A nanobody against a response regulator receiver domain

The target is a response regulator receiver domain-containing protein from Neorhizobium alkalisoli.

Target sequence: MSREAWGTSMLHDKTILLVDDQALIVLELATTLEDAGADVVTFGNAPEALAWLQATTPSAAVLDYRVGADTSASIAKTLSERGVPVLFYSGMVDLAHLPDELLAHEWLNKPSSPEDLIARLQALTA

Starting nanobody: QVQLVESGGGLVQVGGSLRLSCVVSGSDGRFYLIGWYRQAPGKRREMVADINILGSKLYAGSVKGRFTISRDNAKKTSYLQMNNVKPEDTGVYYCRLLQYSDYWGQGTQVTVSS

Here is the predicted structure of the unmutated complex.
């Protein structure tokens, strides 16, 4: 494999937890992350993600802040306690009114390019 | 209203240094995540670096170790120190502020010459 191919496998050996209730967004994001070399585990709701986290720890997570009627704040808290980086990938969140513990994470507004998402995850997991 | 004004762009020789500044005006509150993006001709805009309100920094792999982002909250200004520049660093550099929405500056051109 060439050095250029190593560069394009930016997330090789990473397991990424993806939580978002919008099915088309999940499909697009999972495909993007898998093309970058990641193993992606997806959930459309916070309870199923939290259940999965009882047995497994990912390399990083991409979380929509609002997931159905819930938020992903409890997922982020669980991951922070384990030292696992979180990227919030969300729209329409007024960051001015969030507590500092949520603001400590990386935030990216929808929509953003696949390249921006991958670059941030690579930086977070390096 | 919220405005971002970049400055400090220009011509720089390969291996040289340049410092970009972004001044935020019109914001009454905390400014949370401020960052730098760049766009080369014919390419998509890409993340370079950002810094959150707590001072935590994130860098793209292509600039890590060469570029340093900082912020001065009293001056509502972010800086991007670009060291050891390469031809691939050529592009328009945009400042971005994330609050409830994204705010973007108009951009400042950086051209790296051999």
């Amino acid at each position: 494999m060439s050095r250029e191919a190593w560069g394009t496998s930016m997330l090789h050996d990473k397991t990424i937890l993806l939580v978002d209730d919008q099915a088309l967004i999940v499909l697009e994001l999972a495909t993007t992350l898998e093309d970058a070399g990641a193993d992606v585990v997806t959930f459309g709701n916070a309870p199923e993600a939290l259940a999965w986290l009882q047995a497994t720890t990912p390399s990083a997570a991409v979380l929509d802040y609002r997931v159905g009627a819930d938020t992903s704040a409890s997922i982020a808290k669980t991951l922070s306690e384990r030292g696992v980086p979180v990227l919030f990938y969300s729209g329409m969140v007024d960051l001015a009114h969030l507590p500092d513990e949520l603001l400590a994470h990386e935030w990216l507004n929808k929509p953003s390019s696949p390249e921006d998402l991958i670059a941030r995850l690579q930086a977070l997991t390096a | 209203q919220v405005q971002l004004v970049e400055s400090g762009g220009g011509l720089v020789q390969v291996g040289g240094s340049l410092r970009l500044s972004c001044v935020v005006s019109g914001s009454d509150g905390r400014f949370y995540l401020i960052g730098w993006y760049r766009q080369a001709p014919g390419k998509r805009r890409e993340m370079v670096a950002d810094i959150n309100i707590l001072g935590s920094k994130l860098y793209a792999g292509s600039v890590k170790g060469r570029f340093t982002i900082s912020r001065d909250n009293a001056k509502k200004t972010s800086y991007l120190q670009m060291n050891n520049v390469k031809p691939e660093d050529t592009g328009v550099y945009y400042c971005r502020l994330l609050q409830y929405s994204d705010y973007w500056g108009q951009g400042t051109q950086v051209t790296v010459s051999s």

The site spans a mostly looped stretch from Met92 to His105, a strand from Glu106 to Asn109, and a helix bearing Glu115, Asp116, Arg120, Ala123 and Leu124. Residues are numbered sequentially along each chain, without an antibody scheme. All structures and binding outcomes here are computational estimates, not measurements.

Mutant 1. L58F, in CDR2, ranks far worse than the starting design, which remains the incumbent. Binder Leu58 nestles against target Glu106, Arg120, Ala123 and Leu124, whereas the mutant cannot be placed reliably. The rigid ring is probably too bulky for this niche.

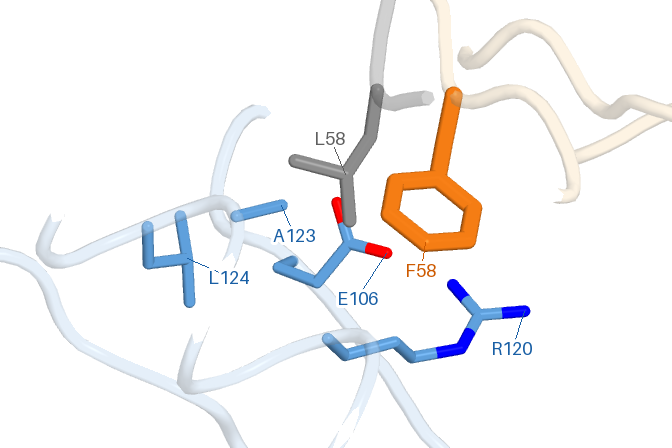
L58F beside target Glu106, Arg120, Ala123 and Leu124, with the old side chain gray, the new orange and the target's residues blue. Dashes in these pictures mark polar contacts in a single prediction; the text counts only contacts that most of the models share.

Mutant 2. D50M with N52Y, both in CDR2, sends computed binding sharply down. Binder Asp50 forms a salt bridge with target Arg120, and binder Asn52 hydrogen-bonds to the target backbone at Ala104. No convincing complex emerges for the mutant. Lost polar pairing or added bulk could be responsible, at either position.

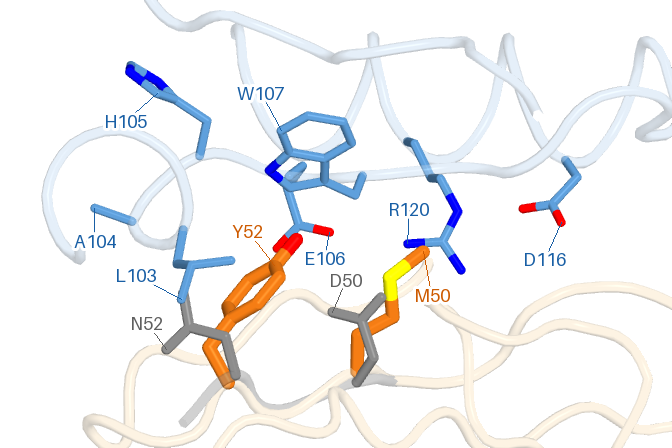
D50M and N52Y laid onto the incumbent's pose, near target Ala104, Glu106 and Arg120.

Mutant 3. Y100G, in CDR3, is predicted to bind more tightly and becomes the incumbent. The tyrosine rests against target Asp94; glycine instead makes a backbone hydrogen bond to target Asn109, although binder Leu98 loses its contact with that residue. Removing the ring may let the main chain settle closer to the strand.

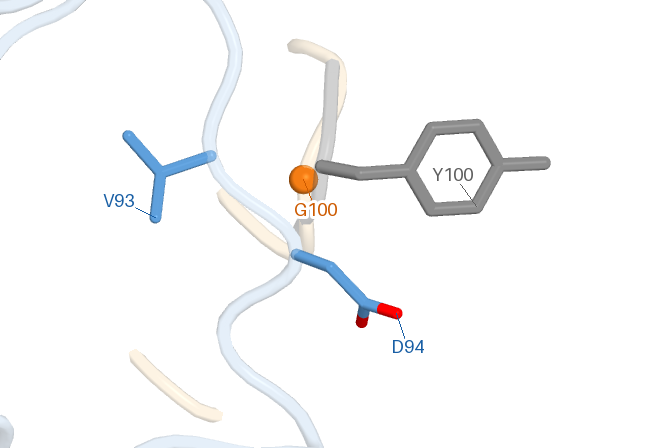
Y100G beside target Val93 and Asp94.

Mutant 4. Y32I, in CDR1, raises computed binding and is carried forward. Isoleucine keeps the tyrosine's contacts with target Leu95 and Ala96 but gives up Leu103. A smaller side chain may fit this loop more comfortably, though the contacts alone do not explain the gain.

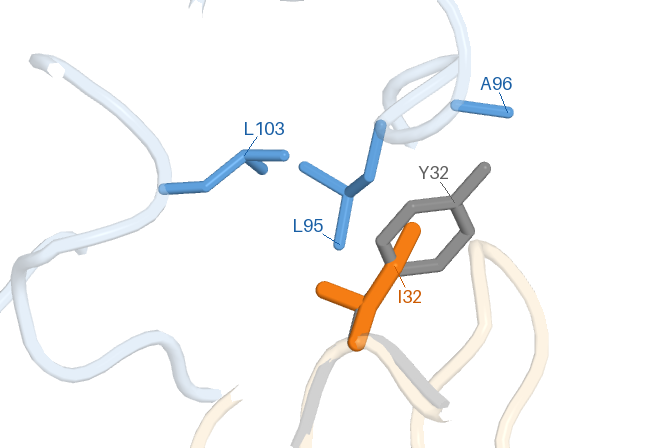
Y32I beside target Leu95, Ala96 and Leu103.

Mutant 5. R96W with G100I, both in CDR3, is predicted to destabilize the complex greatly. Tryptophan replaces a positive charge near target Arg120 and lies against that residue, a seemingly favorable exchange. Binder Ile100, however, only grazes target Val93 and lacks glycine's bond to target Asn109. That loss or the tryptophan's bulk may outweigh new CDR1 contacts with target Ala96 and Leu103.

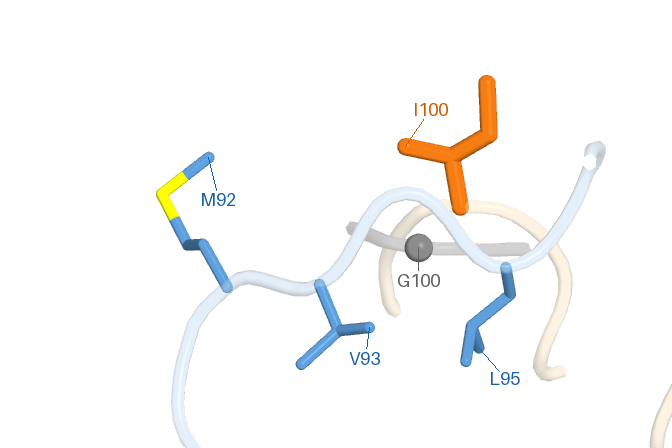
G100I beside target Met92, Val93 and Leu95.

Mutant 6. S101L with D102E, in CDR3, ranks worse. Leucine loses the serine's faint contacts with target Met92 and Asn109. Binder Asp102 hydrogen-bonds to and lies against target Asn109, which glutamate merely brushes. Since the charge is conserved, side-chain length may matter, although the leucine could share the blame.

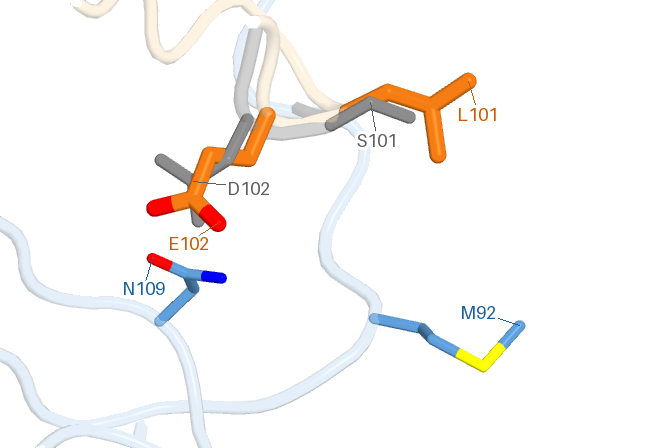
S101L and D102E beside target Met92 and Asn109.

Mutant 7. L58I leaves computed binding about level, and the incumbent stays. Isoleucine retains target Glu106, Arg120 and Ala123 but loses Leu124, while other binder residues pick up target Leu103, Trp107 and Ala119. The niche seems to accept an aliphatic group of leucine's size more readily than a ring.

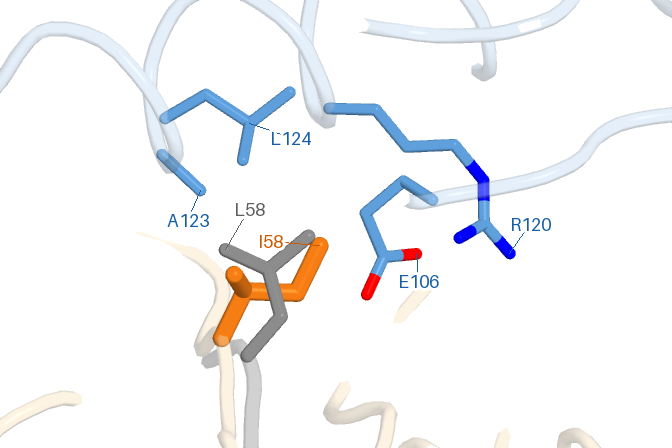
L58I beside target Glu106, Arg120, Ala123 and Leu124.

Mutant 8. D50Y is far less likely to bind, by the model. It removes the salt bridge to target Arg120, and no dependable pose is found. This lone mutation suggests that a large aromatic group fits poorly beside the target's charged Glu106 and Arg120.

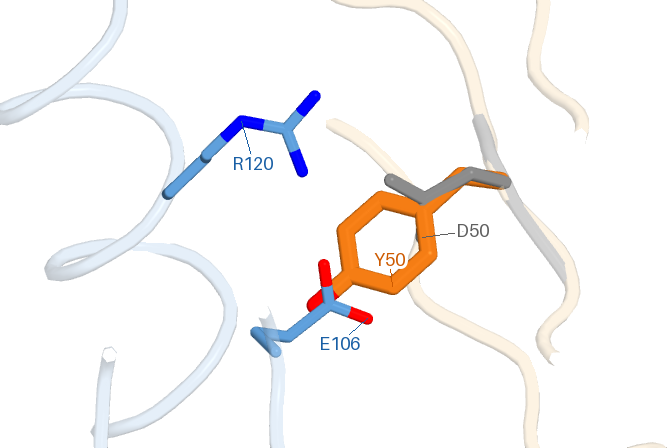
D50Y laid onto the incumbent's pose, near target Glu106 and Arg120.

Mutant 9. I32L with L33R, in CDR1, is predicted to bind much more weakly. Binder Leu33 hardly reaches the strand, whereas arginine forms a salt bridge with target Glu106 and bonds to the His105 backbone. Yet binder Leu32 lets go of target Ala96, and binder Gly100 loses its bond to target Asn109. Accommodating the pair may shift the loops at a cost that the salt bridge cannot repay.

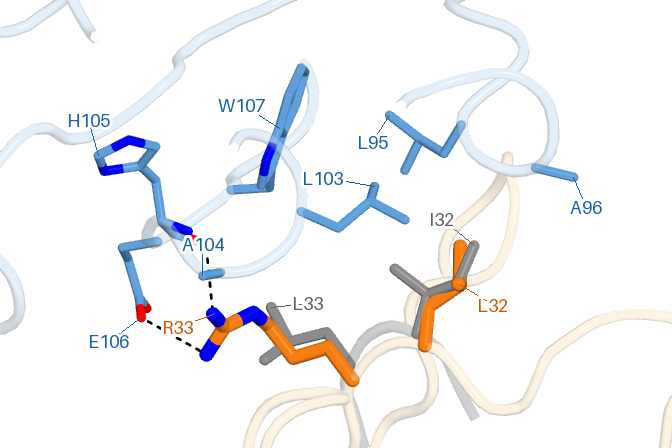
I32L and L33R beside target Leu95, Ala96, His105 and Glu106.

Mutant 10. I32T with L33Q is predicted to stabilize the complex and gives the new incumbent. Threonine loosens the contact with target Leu95 and Ala96. Glutamine, unlike leucine, engages the target strand closely, hydrogen-bonding to Glu106 and the Trp107 backbone while lying against Trp107. Binder Arg30 also gains target Ala96, and binder Met47 gains target Ala119. An amide can both donate and accept hydrogen bonds, which plausibly suits an exposed strand, but neither mutation is tested alone.

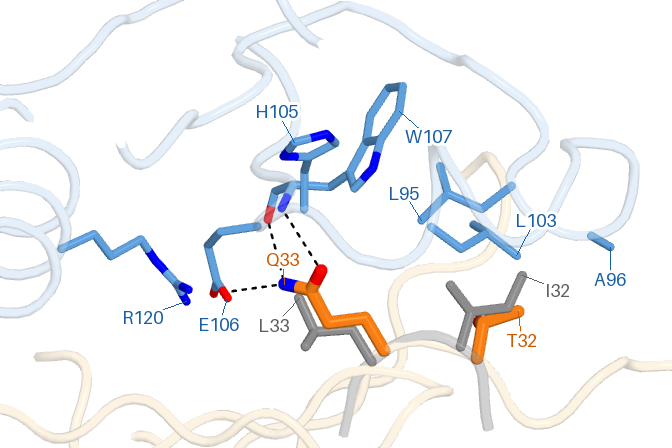
I32T and L33Q beside target Leu95, Ala96, Glu106 and Trp107.

Mutant 11. With L58D in CDR2 and L98D in CDR3, computed binding falls steeply. In the incumbent, Leu58 fills its niche by the target helix, and Leu98 covers target Leu95, Trp107, Leu108 and Asn109. The mutant has no credible pose, perhaps because burying carboxylates in place of hydrocarbon is costly.

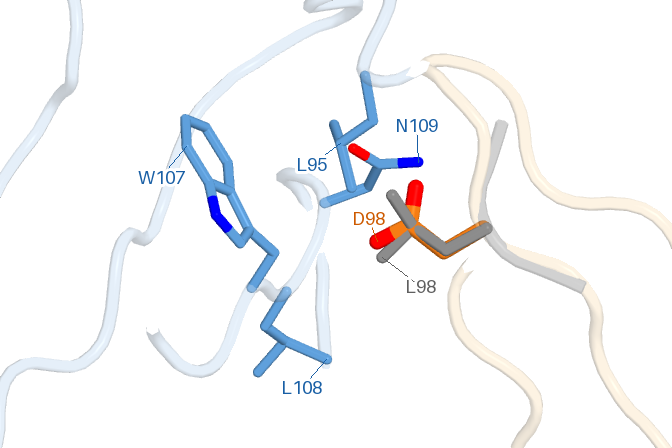
L98D laid onto the incumbent's pose, near target Leu95, Trp107, Leu108 and Asn109.

Mutant 12. T32V ranks about the same and is not kept. Valine turns threonine's glancing contact into packing against target Leu95 and Leu103. In CDR3, a backbone bond to target Leu95 appears, while one to Val93 and the contact with Leu108 disappear. These changes may cancel.

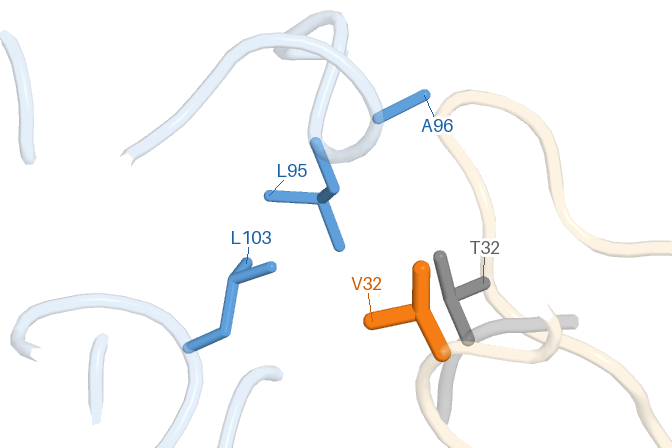
T32V beside target Leu95, Ala96 and Leu103.

Mutant 13. D102M lowers computed binding. Methionine only skims target Asn109, to which aspartate hydrogen-bonds. Binder Gly100 also loses its bond there, and binder Leu98 leaves target Leu108. Together with mutant 6, this suggests that a short hydrogen-bond acceptor helps seat CDR3.

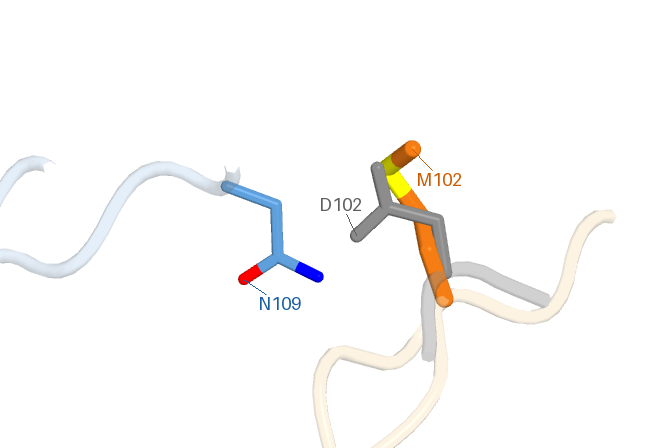
D102M beside target Asn109.

Mutant 14. D50T with R96Q makes little difference to predicted binding, so the incumbent stands. Threonine forfeits the salt bridge to target Arg120 but hydrogen-bonds to target Glu106, where aspartate faces a like charge. Glutamine makes no lasting contact but removes a positive charge near target Arg120. Relief of these repulsions may offset the lost bridge.

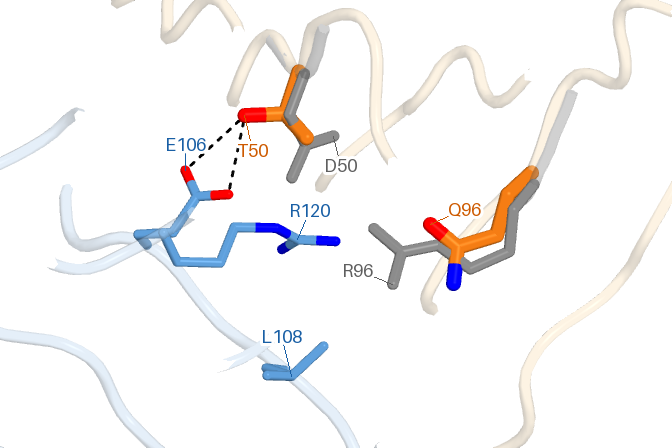
D50T and R96Q beside target Glu106, Leu108 and Arg120.

Mutant 15. G100N is about as likely to bind, by the model, and is not adopted. Glycine's backbone bonds to target Val93 and Asn109 give way to contact with Asp94, and binder Arg30 gains a bond to the backbone of target Leu98. The glycine's bonds thus appear replaceable.

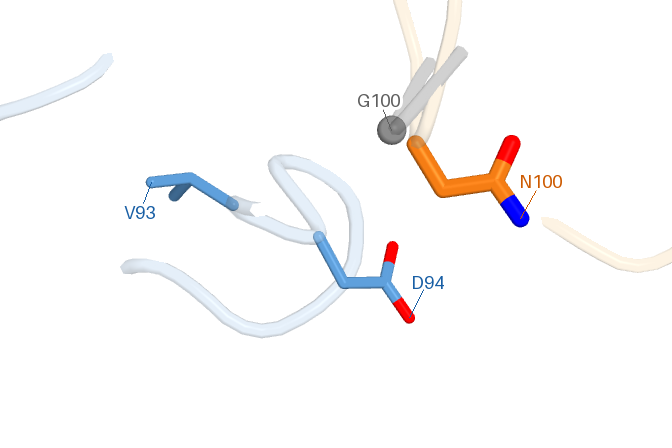
G100N beside target Val93 and Asp94.

Mutant 16. L98N leaves the ranking essentially unchanged, and leucine stays. Asparagine keeps target Leu95 and trades packing against Trp107 and Leu108 for a hydrogen bond to Asn109. Binder Gln33 and Gly100 lose hydrogen bonds while binder Arg30 and Gln99 gain them, so the interface seems able to rearrange around a neutral polar group.

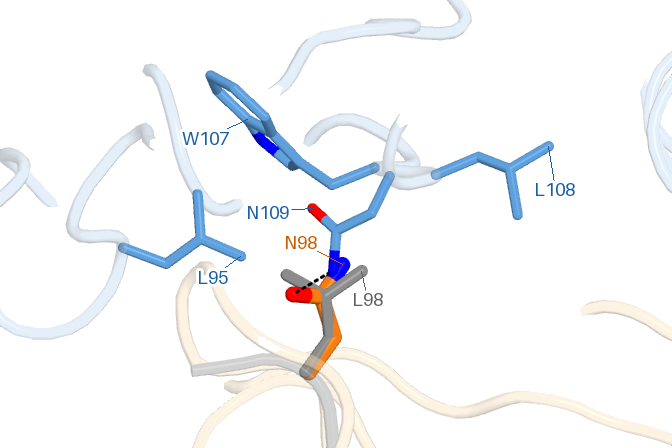
L98N beside target Leu95, Trp107, Leu108 and Asn109.

Mutant 17. R30E with Q33L, in CDR1, ranks far worse. Binder Arg30 holds target Ala96 and forms a salt bridge with target Asp100, which glutamate would be expected to repel. Leucine cannot reproduce glutamine's hydrogen bonds to the target strand. The mutant's placement is uncertain, and either change could be the cause.

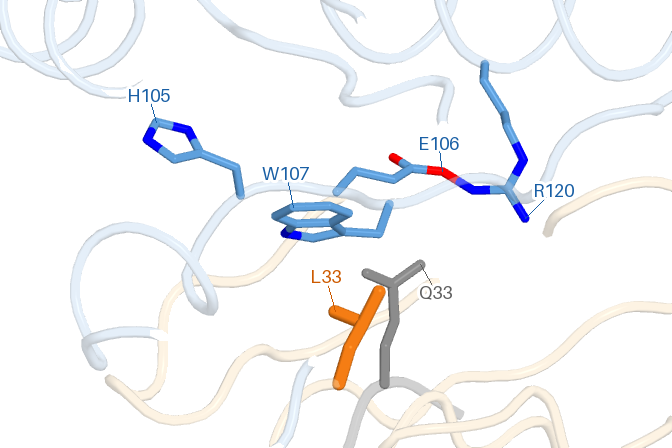
Q33L beside target His105, Glu106, Trp107 and Arg120.

The best design is mutant 10, which differs from the start by Y32T, L33Q and Y100G. It ranks far better than the starting nanobody, and its interface is predicted with confidence.

Final nanobody: QVQLVESGGGLVQVGGSLRLSCVVSGSDGRFTQIGWYRQAPGKRREMVADINILGSKLYAGSVKGRFTISRDNAKKTSYLQMNNVKPEDTGVYYCRLLQGSDYWGQGTQVTVSS

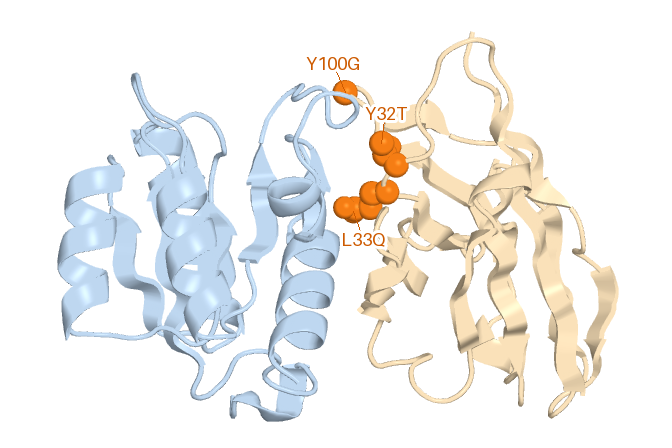
The final complex, with the target pale blue, the binder pale orange and the side chains that differ from the start as orange spheres.

The predictions favor a binder that meets the target strand with hydrogen bonds: Gln33 facing target Glu106 and Trp107, and Asp102 facing target Asn109. Binder Arg30 complements target Asp100, while framework residues Tyr37, Arg44 and Met47, never varied, meet the helix. Binder position 58 suits leucine or isoleucine, 32 a compact residue such as threonine or valine, and 100 glycine or asparagine. Position 98 accepts leucine or asparagine, and 50 accepts aspartate, or threonine when paired with Gln96.

The predictions disfavor aromatic rings at binder positions 50 and 58, tyrosine at 32 and 100, and longer side chains at 102. On the weaker evidence of paired mutations, they also argue against acids at 30, 58 and 98, arginine at 33, and Trp96 combined with Ile100.